User: A tyrosine on one strand of the target, a bacterial plasmid stabilization protein, meets all three VH loops of this antibody Fv.

Target: MAWQLAVDPSAQKQLRRFPQKDIERIRLGLQSLANNPFIGDMQKMKGEESIWRRRVGSYRIKYELYISERTVYVYEIKRRGSNTY

Starting Fv: VH: EVQLQESGPSLVKPSQTLSLTCSVTGDSVSRRLWSWIRKFPGNKLEYMGYIFPNGSTGYHPSLKSRISITRDTSKNQYYLQLNSVTTEDTATYYCASRNLAVWGAGTTVTVSS VL: DIVLTQSPATLSVTPGDSVSLSCRASQSVDKYLHWYQQKSHESPRLLIKYISERVSGIPSRFSGSGSGTDFTLSINSVETEDFGMYFCQQAYSPPVTFGGGTKLEIK

Backbone model:
């Protein structure tokens, strides 16, 4: 069963600023996440009960799983490299 | 400490619209999922719906045609609007935080002529 | 919708008694079963999340157990402040649903 995908306004703003080819790749990664959020390269954020991180190429997608609402909520999309965990 | 407080009328006439406000302190309505729940006479609880940080909403199927949840981030408030009420909408209404961890004090609304 | 059936509807006890409150789900809710307490003229208070995890500040006399479809809230040595309503709630499948409640009252 597919999950709803919701993207925070700040993450949408970040996404629009990346190169077009990267935007397309990230959108495919987001769709894969909504199809099954439990498959793929995912990492639970330390100290956060339901916050996860997934990598898509050189990008990291920070998201939360809302089980009751069957929704993946994307908080942040960030290019890997500087001062990240 | 997150705190929630409901406000609005205690009496609404049938066929009118019920409008309630939840005032949030200790957290931001734009960063969390926030919800409305009601408790009927006889202690039946109903999860009415929610609003996400991006403004998207979800509603209980039985209410979908007449419920609206909105917010005002500048006031740190979110709202319940329930149209075309009947006496069966008489209940205590609660706002609540993500995962229903923190509830407001509740406000009792009576629908009567 | 997942139906949660709580029993008994009312439980009359003397302070100091130990009691168990039952919640049965119409289908598996995995670990997404939570317990709330509501005293007279108060809002609901989350006691236990994920079947058995006590919320910070909840006395150790409260404990939760169970799996799948059958769940129990146990209160070891009931105190006078424990009287009130107890609800189970599932957060596994939309819509979120609650049990009908168990009233814990003084004998």
């Amino acid at each position: 069963m597919a999950w709803q995908l919701a993207v925070d306004p700040s993450a949408q703003k970040q996404l629009r600023r990346f190169p077009q080819k990267d935007i397309e790749r990230i959108r495919l990664g987001l769709q894969s996440l909504a199809n099954n959020p439990f498959i793929g390269d995912m990492q639970k954020m330390k100290g956060e009960e339901s916050i996860w991180r997934r990598r898509v190429g050189s990008y990291r997608i920070k998201y939360e799983l809302y089980i009751s609402e069957r929704t993946v909520y994307v908080y942040e999309i960030k290019r890997r490299g500087s001062n990240t965990y | 400490e997150v705190q929630l407080q409901e406000s609005g009328p205690s009496l609404v006439k049938p066929s009118q619209t019920l409008s309630l406000t939840c005032s949030v302190t200790g957290d931001s309505v734009s960063r969390r999922l926030w919800s409305w729940i009601r408790k009927f006479p006889g202690n039946k609880l109903e999860y009415m719906g929610y609003i996400f940080p991006n403004g998207s909403t979800g509603y209980h199927p039985s209410l979908k045609s007449r419920i609206s949840i909105t917010r005002d981030t500048s006031k740190n408030q979110y709202y319940l609007q329930l149209n075309s009420v009947t006496t069966e909408d008489t209940a205590t209404y609660y706002c609540a935080s993500r995962n229903l961890a923190v509830w407001g004090a509740g406000t009792t609304v009576t629908v009567s002529s | 919708d997942i139906v949660l059936t709580q029993s008994p509807a009312t439980l009359s006890v003397t302070p100091g008694d130990s009691v168990s409150l039952s919640c049965r789900a119409s289908q598996s809710v995995d670990k997404y079963l939570h317990w709330y307490q509501q005293k007279s003229h108060e809002s609901p208070r989350l006691l236990i999340k994920y079947i058995s995890e006590r919320v910070s500040g909840i006395p150790s006399r409260f404990s939760g157990s169970g799996s799948g479809t059958d769940f129990t809230l146990s209160i070891n040595s009931v105190e006078t402040e424990d009287f009130g309503m107890y609800f189970c709630q599932q957060a596994y499948s939309p819509p979120v649903t609650f049990g009908g409640g168990t009233k814990l009252e003084i004998k």

How should I read this interface?

Expert: That tyrosine is Tyr66. Binder residues carry VH or VL, the rest are the target's, and numbering is sequential along each chain. All structures and binding outcomes here are predictions, not measurements. The best design so far serves as the parent sequence for each variant.

User: What does VL Tyr32 to Phe do? The tyrosine rests against Ile67.

Expert: Predicted binding is essentially unchanged, so the parent sequence stays. The phenylalanine keeps Ile67 and adds Trp3 and Phe38, suggesting the hydroxyl is dispensable here.

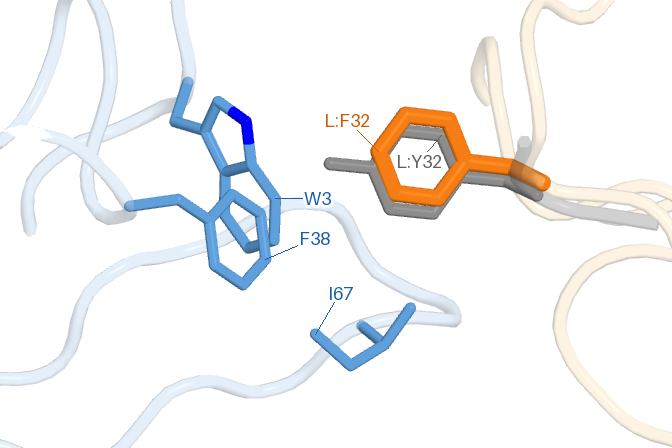
VL Tyr32 to Phe near Trp3, Phe38 and Ile67, overlaid on the new pose, with the old side chain gray, the new orange and target residues blue. Each close-up shows one of several predicted models, with close polar atoms joined by dashes; some don't hold up in repeat predictions, and the text doesn't count them.

User: What about VH Tyr50 to Gly with VH Asn54 to Phe? The tyrosine lies against Glu69, while the asparagine touches Pro9 and hydrogen-bonds to Tyr73 through its own backbone.

Expert: The calculation strongly disfavors the pair, and no reliable pose emerges. Glycine may leave a cavity or phenylalanine may crowd its neighbors, but their effects cannot be separated.

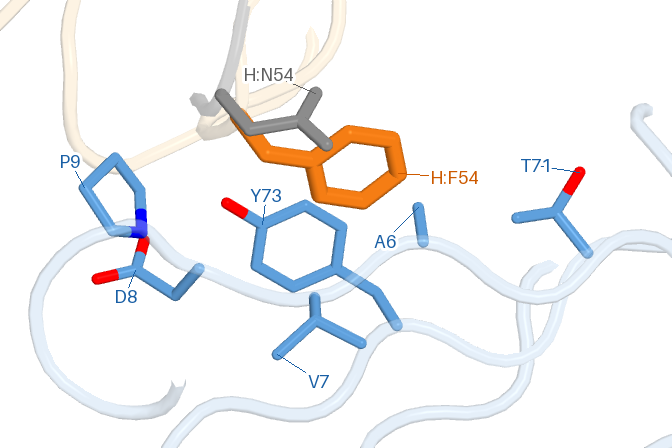
VH Asn54 to Phe, overlaid on the parent pose near Pro9 and Tyr73.

User: And VL Val96 to Ser, where the valine only grazes Ser68?

Expert: This mutation is predicted to boost binding and is carried forward. The serine also just brushes Ser68, but the pose shifts: VH Asn99 hydrogen-bonds to the Ile67 backbone, and VL Tyr32 to Trp3. A smaller side chain may let the Fv settle differently.

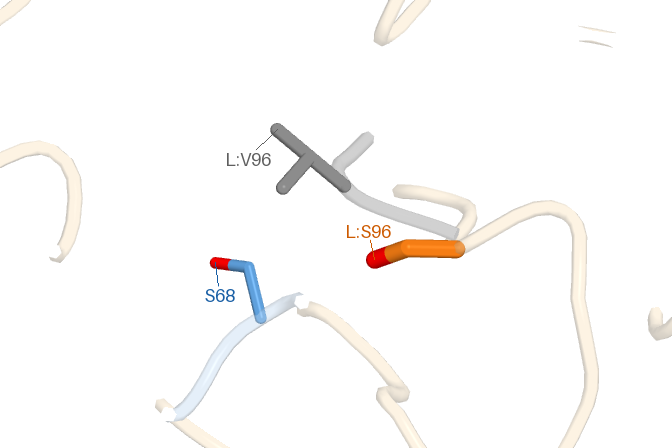
VL Val96 to Ser beside Ser68.

User: VH Arg32 lightly touches Ile51, Glu64, Tyr66 and Tyr75. How does leucine fare?

Expert: It is disfavored by the calculation. Leucine finds no lasting contact, and removing a positive charge near Glu48 and Glu64 probably costs some attraction.

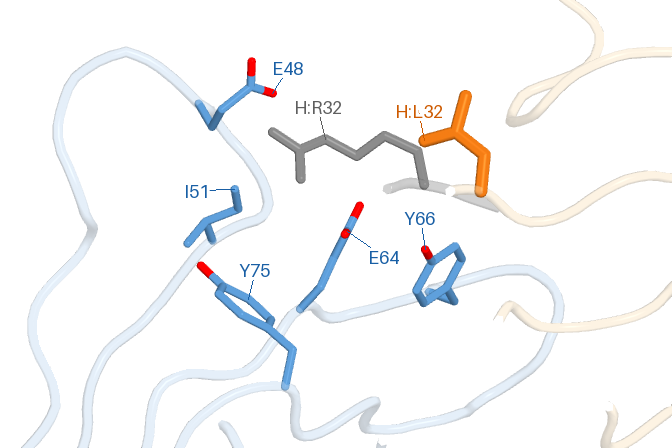
VH Arg32 to Leu near Glu48, Glu64 and Tyr66.

User: What happens with VH Pro53 to Met? The proline sits against Tyr73.

Expert: Binding is predicted to diminish sharply. Methionine touches Asp8 and Tyr73, but VH Asn54 loses its Pro9 contact and its hydrogen bond to Tyr73. Proline's compact, rigid ring may keep this loop in position.

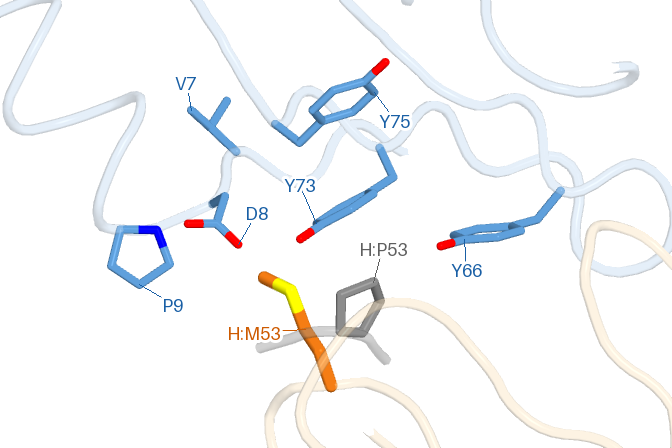
VH Pro53 to Met near Asp8, Pro9 and Tyr73.

User: VH Leu33 contacts Tyr66 and Glu69. What if it becomes proline?

Expert: The calculation disfavors that. Proline keeps only Tyr66, the pose moves, and VH Tyr47 loses its hydrogen bond to Glu69. Leucine's shape seems better suited to spanning both target residues.

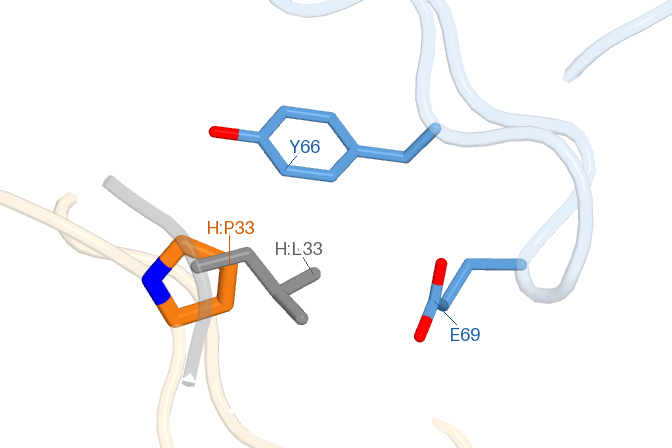
VH Leu33 to Pro beside Tyr66 and Glu69.

User: How about VH Asn99 to Tyr? The asparagine touches Ile67 and hydrogen-bonds to the backbones of Leu65 and Ile67.

Expert: The variant is predicted to diminish binding. Tyrosine keeps the Leu65 bond, adds bonds to Ser50 and Glu64, and touches Tyr66, yet loses Ile67. Those additions apparently cannot replace a small amide's fit against the backbone.

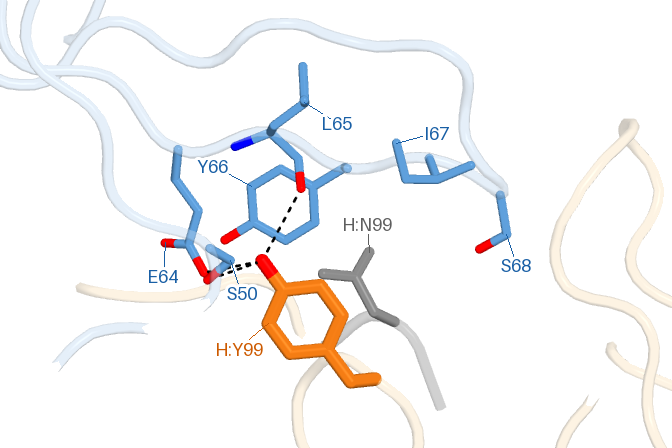
VH Asn99 to Tyr near Ser50, Glu64, Leu65 and Ile67.

User: And VH Asn99 to Leu, at that same backbone contact?

Expert: Leucine is also disfavored by the calculation. It makes no persistent contact, and the pose shifts. Its size resembles asparagine's, but its side chain cannot hydrogen-bond, so both variants point to the paired backbone bonds as important.

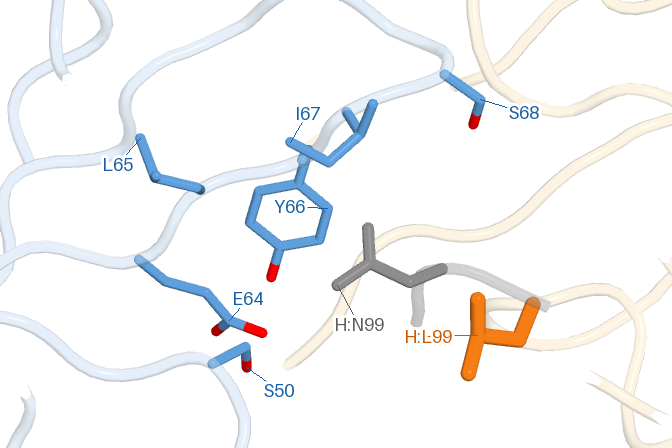
VH Asn99 to Leu near Leu65 and Ile67.

User: What does VH Asn54 to Asp do to the contacts with Pro9 and Tyr73?

Expert: The calculation favors this variant, which becomes the parent sequence. Aspartate keeps Pro9 and the backbone bond to Tyr73, though it packs less against that ring. Elsewhere, VH Arg32 replaces VH Arg98 in a salt bridge with Glu64. The local contacts do not explain the gain.

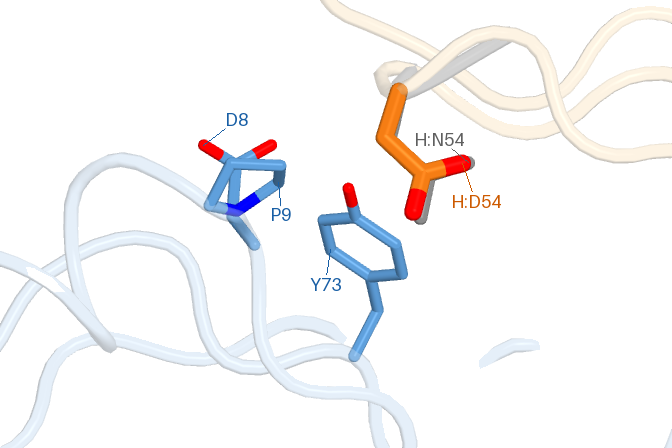
VH Asn54 to Asp near Asp8, Pro9 and Tyr73.

User: Suppose VH Tyr50 to Gly comes with VH Asp54 to Leu, changing the residues that meet Glu69, Pro9 and Tyr73?

Expert: Predicted binding is greatly diminished, with no dependable pose. Both variants with VH Gly50 fare badly, but both also put a hydrophobic residue at VH position 54, so either change could be responsible.

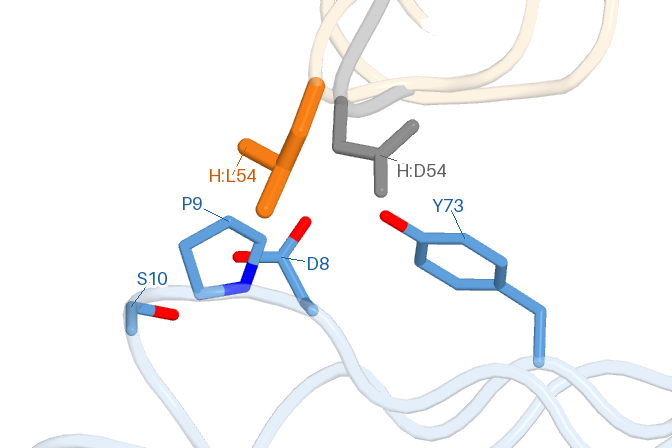
VH Asp54 to Leu, overlaid on the parent pose near Pro9 and Tyr73.

User: VH Pro53 now nestles against Tyr66, Tyr73 and Tyr75. What about leucine there?

Expert: It is heavily disfavored by the calculation, which cannot place the Fv with confidence. As with methionine, a larger, more flexible residue probably disturbs the loop's fit against these rings.

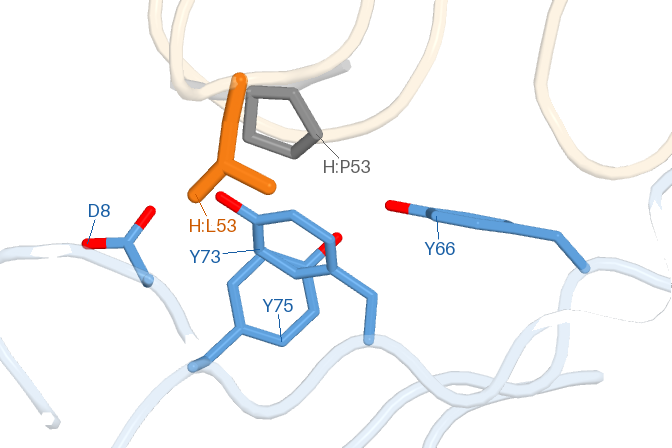
VH Pro53 to Leu, overlaid on the parent pose near Tyr66, Tyr73 and Tyr75.

User: And VH Arg32 to Asn? The arginine now forms salt bridges with Glu48 and Glu64.

Expert: That is predicted to diminish binding. Asparagine only skims Glu64, Tyr66 and Tyr75, although VH Arg98 regains Glu64. Taken with the leucine variant, this suggests the position needs reach and positive charge.

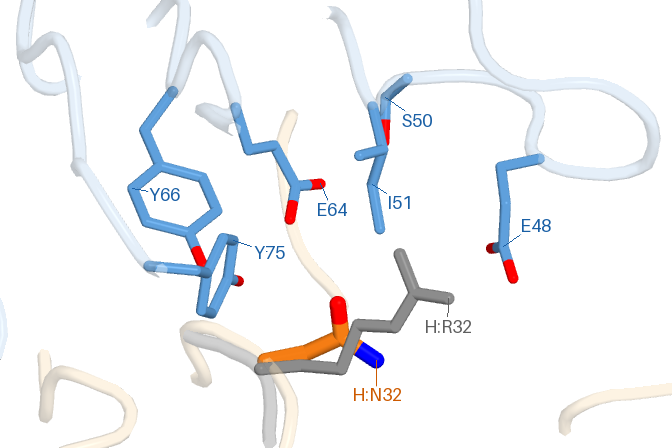
VH Arg32 to Asn near Glu48, Glu64 and Tyr75.

User: What about VL Gln89 to Ser with VL Tyr92 to Trp? The glutamine hydrogen-bonds to Ser68, and the tyrosine touches Met1 while its backbone bonds to Arg70.

Expert: Together they are strongly disfavored by the calculation. The pose shifts, serine makes no stable contact, and tryptophan trades Met1 for Ile67 while keeping the Arg70 bond. The lost Ser68 bond or the larger ring could be the cause.

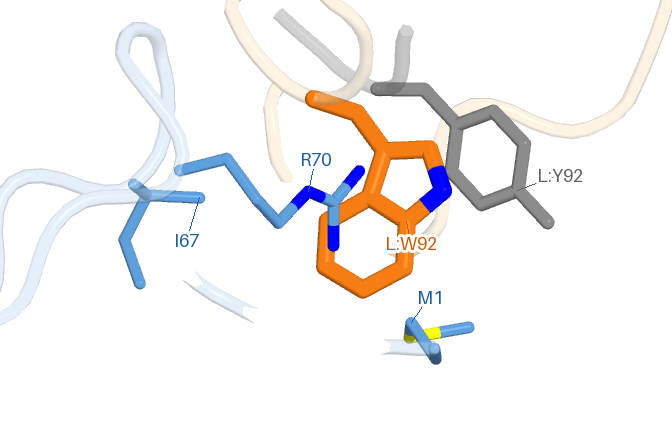
VL Tyr92 to Trp, overlaid on the new pose near Met1, Ile67 and Arg70.

User: How does VH Phe52 to Leu fare with VL Tyr32 to Phe? VH Phe52 touches Tyr66, Thr71 and Tyr73, while VL Tyr32 now touches Met1, Trp3 and Arg70 and hydrogen-bonds to Trp3.

Expert: The pair is predicted to boost binding, and both mutations are kept. VH Leu52 retains Tyr66 and Tyr73, VL Phe32 lies against Trp3 and Phe38, and the VH Leu33 backbone gains a bond to Tyr66. Both new side chains plausibly suit their aromatic neighbors. The VL mutation alone was neutral in a different parent sequence, which does not settle the credit here.

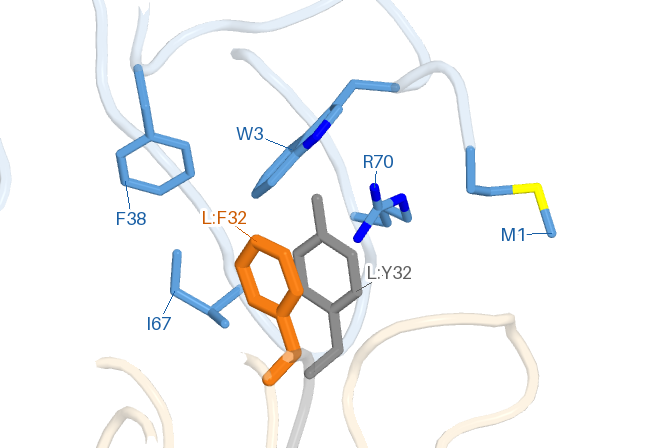
VL Tyr32 to Phe near Trp3 and Phe38.

User: And VH Arg31 to Pro with VH Leu33 to Phe? The arginine pairs with Glu48 and the leucine touches Tyr66 and Glu69, while their backbones bond to Tyr75 and Tyr66, respectively.

Expert: The prediction is for much diminished binding, without a trustworthy pose. Proline removes a charge and constrains the backbone, while phenylalanine may be too bulky. Either could unseat the loop.

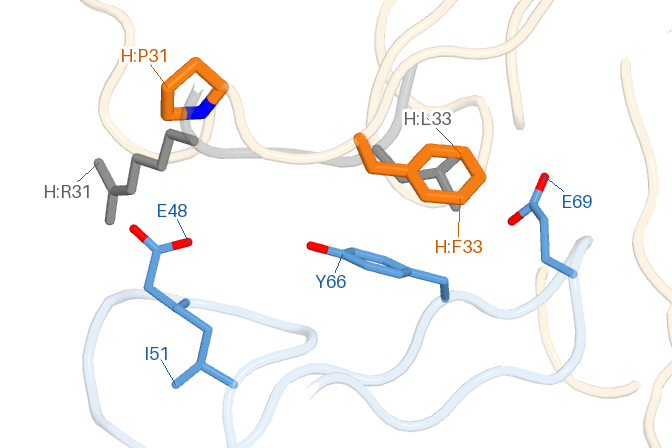
VH Arg31 to Pro and VH Leu33 to Phe, overlaid on the parent pose near Glu48, Tyr66 and Glu69.

User: Which design is best overall?

Expert: The one combining VH Phe52 to Leu, VH Asn54 to Asp, VL Tyr32 to Phe and VL Val96 to Ser. It is predicted to bind far better than the start, with a confidently modelled interface.

Final Fv: VH: EVQLQESGPSLVKPSQTLSLTCSVTGDSVSRRLWSWIRKFPGNKLEYMGYILPDGSTGYHPSLKSRISITRDTSKNQYYLQLNSVTTEDTATYYCASRNLAVWGAGTTVTVSS VL: DIVLTQSPATLSVTPGDSVSLSCRASQSVDKFLHWYQQKSHESPRLLIKYISERVSGIPSRFSGSGSGTDFTLSINSVETEDFGMYFCQQAYSPPSTFGGGTKLEIK

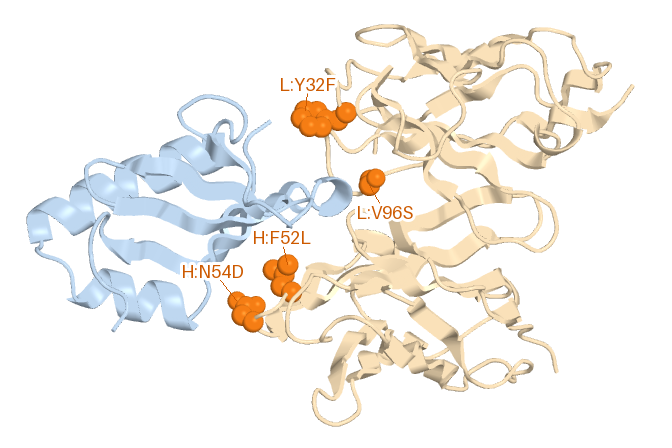
The final complex, with the target pale blue, the binder pale orange and the mutated side chains as orange spheres.

User: What does this target want from a binder?

Expert: The predictions favor compact nonpolar side chains against its tyrosines: VH Leu33, VH Leu52 and especially VH Pro53, with VH Asp54 beside Pro9. They favor VH Arg32 reaching Glu48 and Glu64, the amide of VH Asn99 bonding to the Leu65 and Ile67 backbones, and the small VL Ser96 near Ser68.

The favored design also sets an aromatic ring at VL position 32 against Trp3 and Phe38. It retains VH Arg31, VH Tyr50, VL Gln89 and VL Tyr92, though these were changed only in pairs.

The predictions argue against neutralizing VH Arg32, enlarging VH Pro53, putting proline at VH position 33, or trading the backbone bonds of VH Asn99 for bulk or hydrophobicity.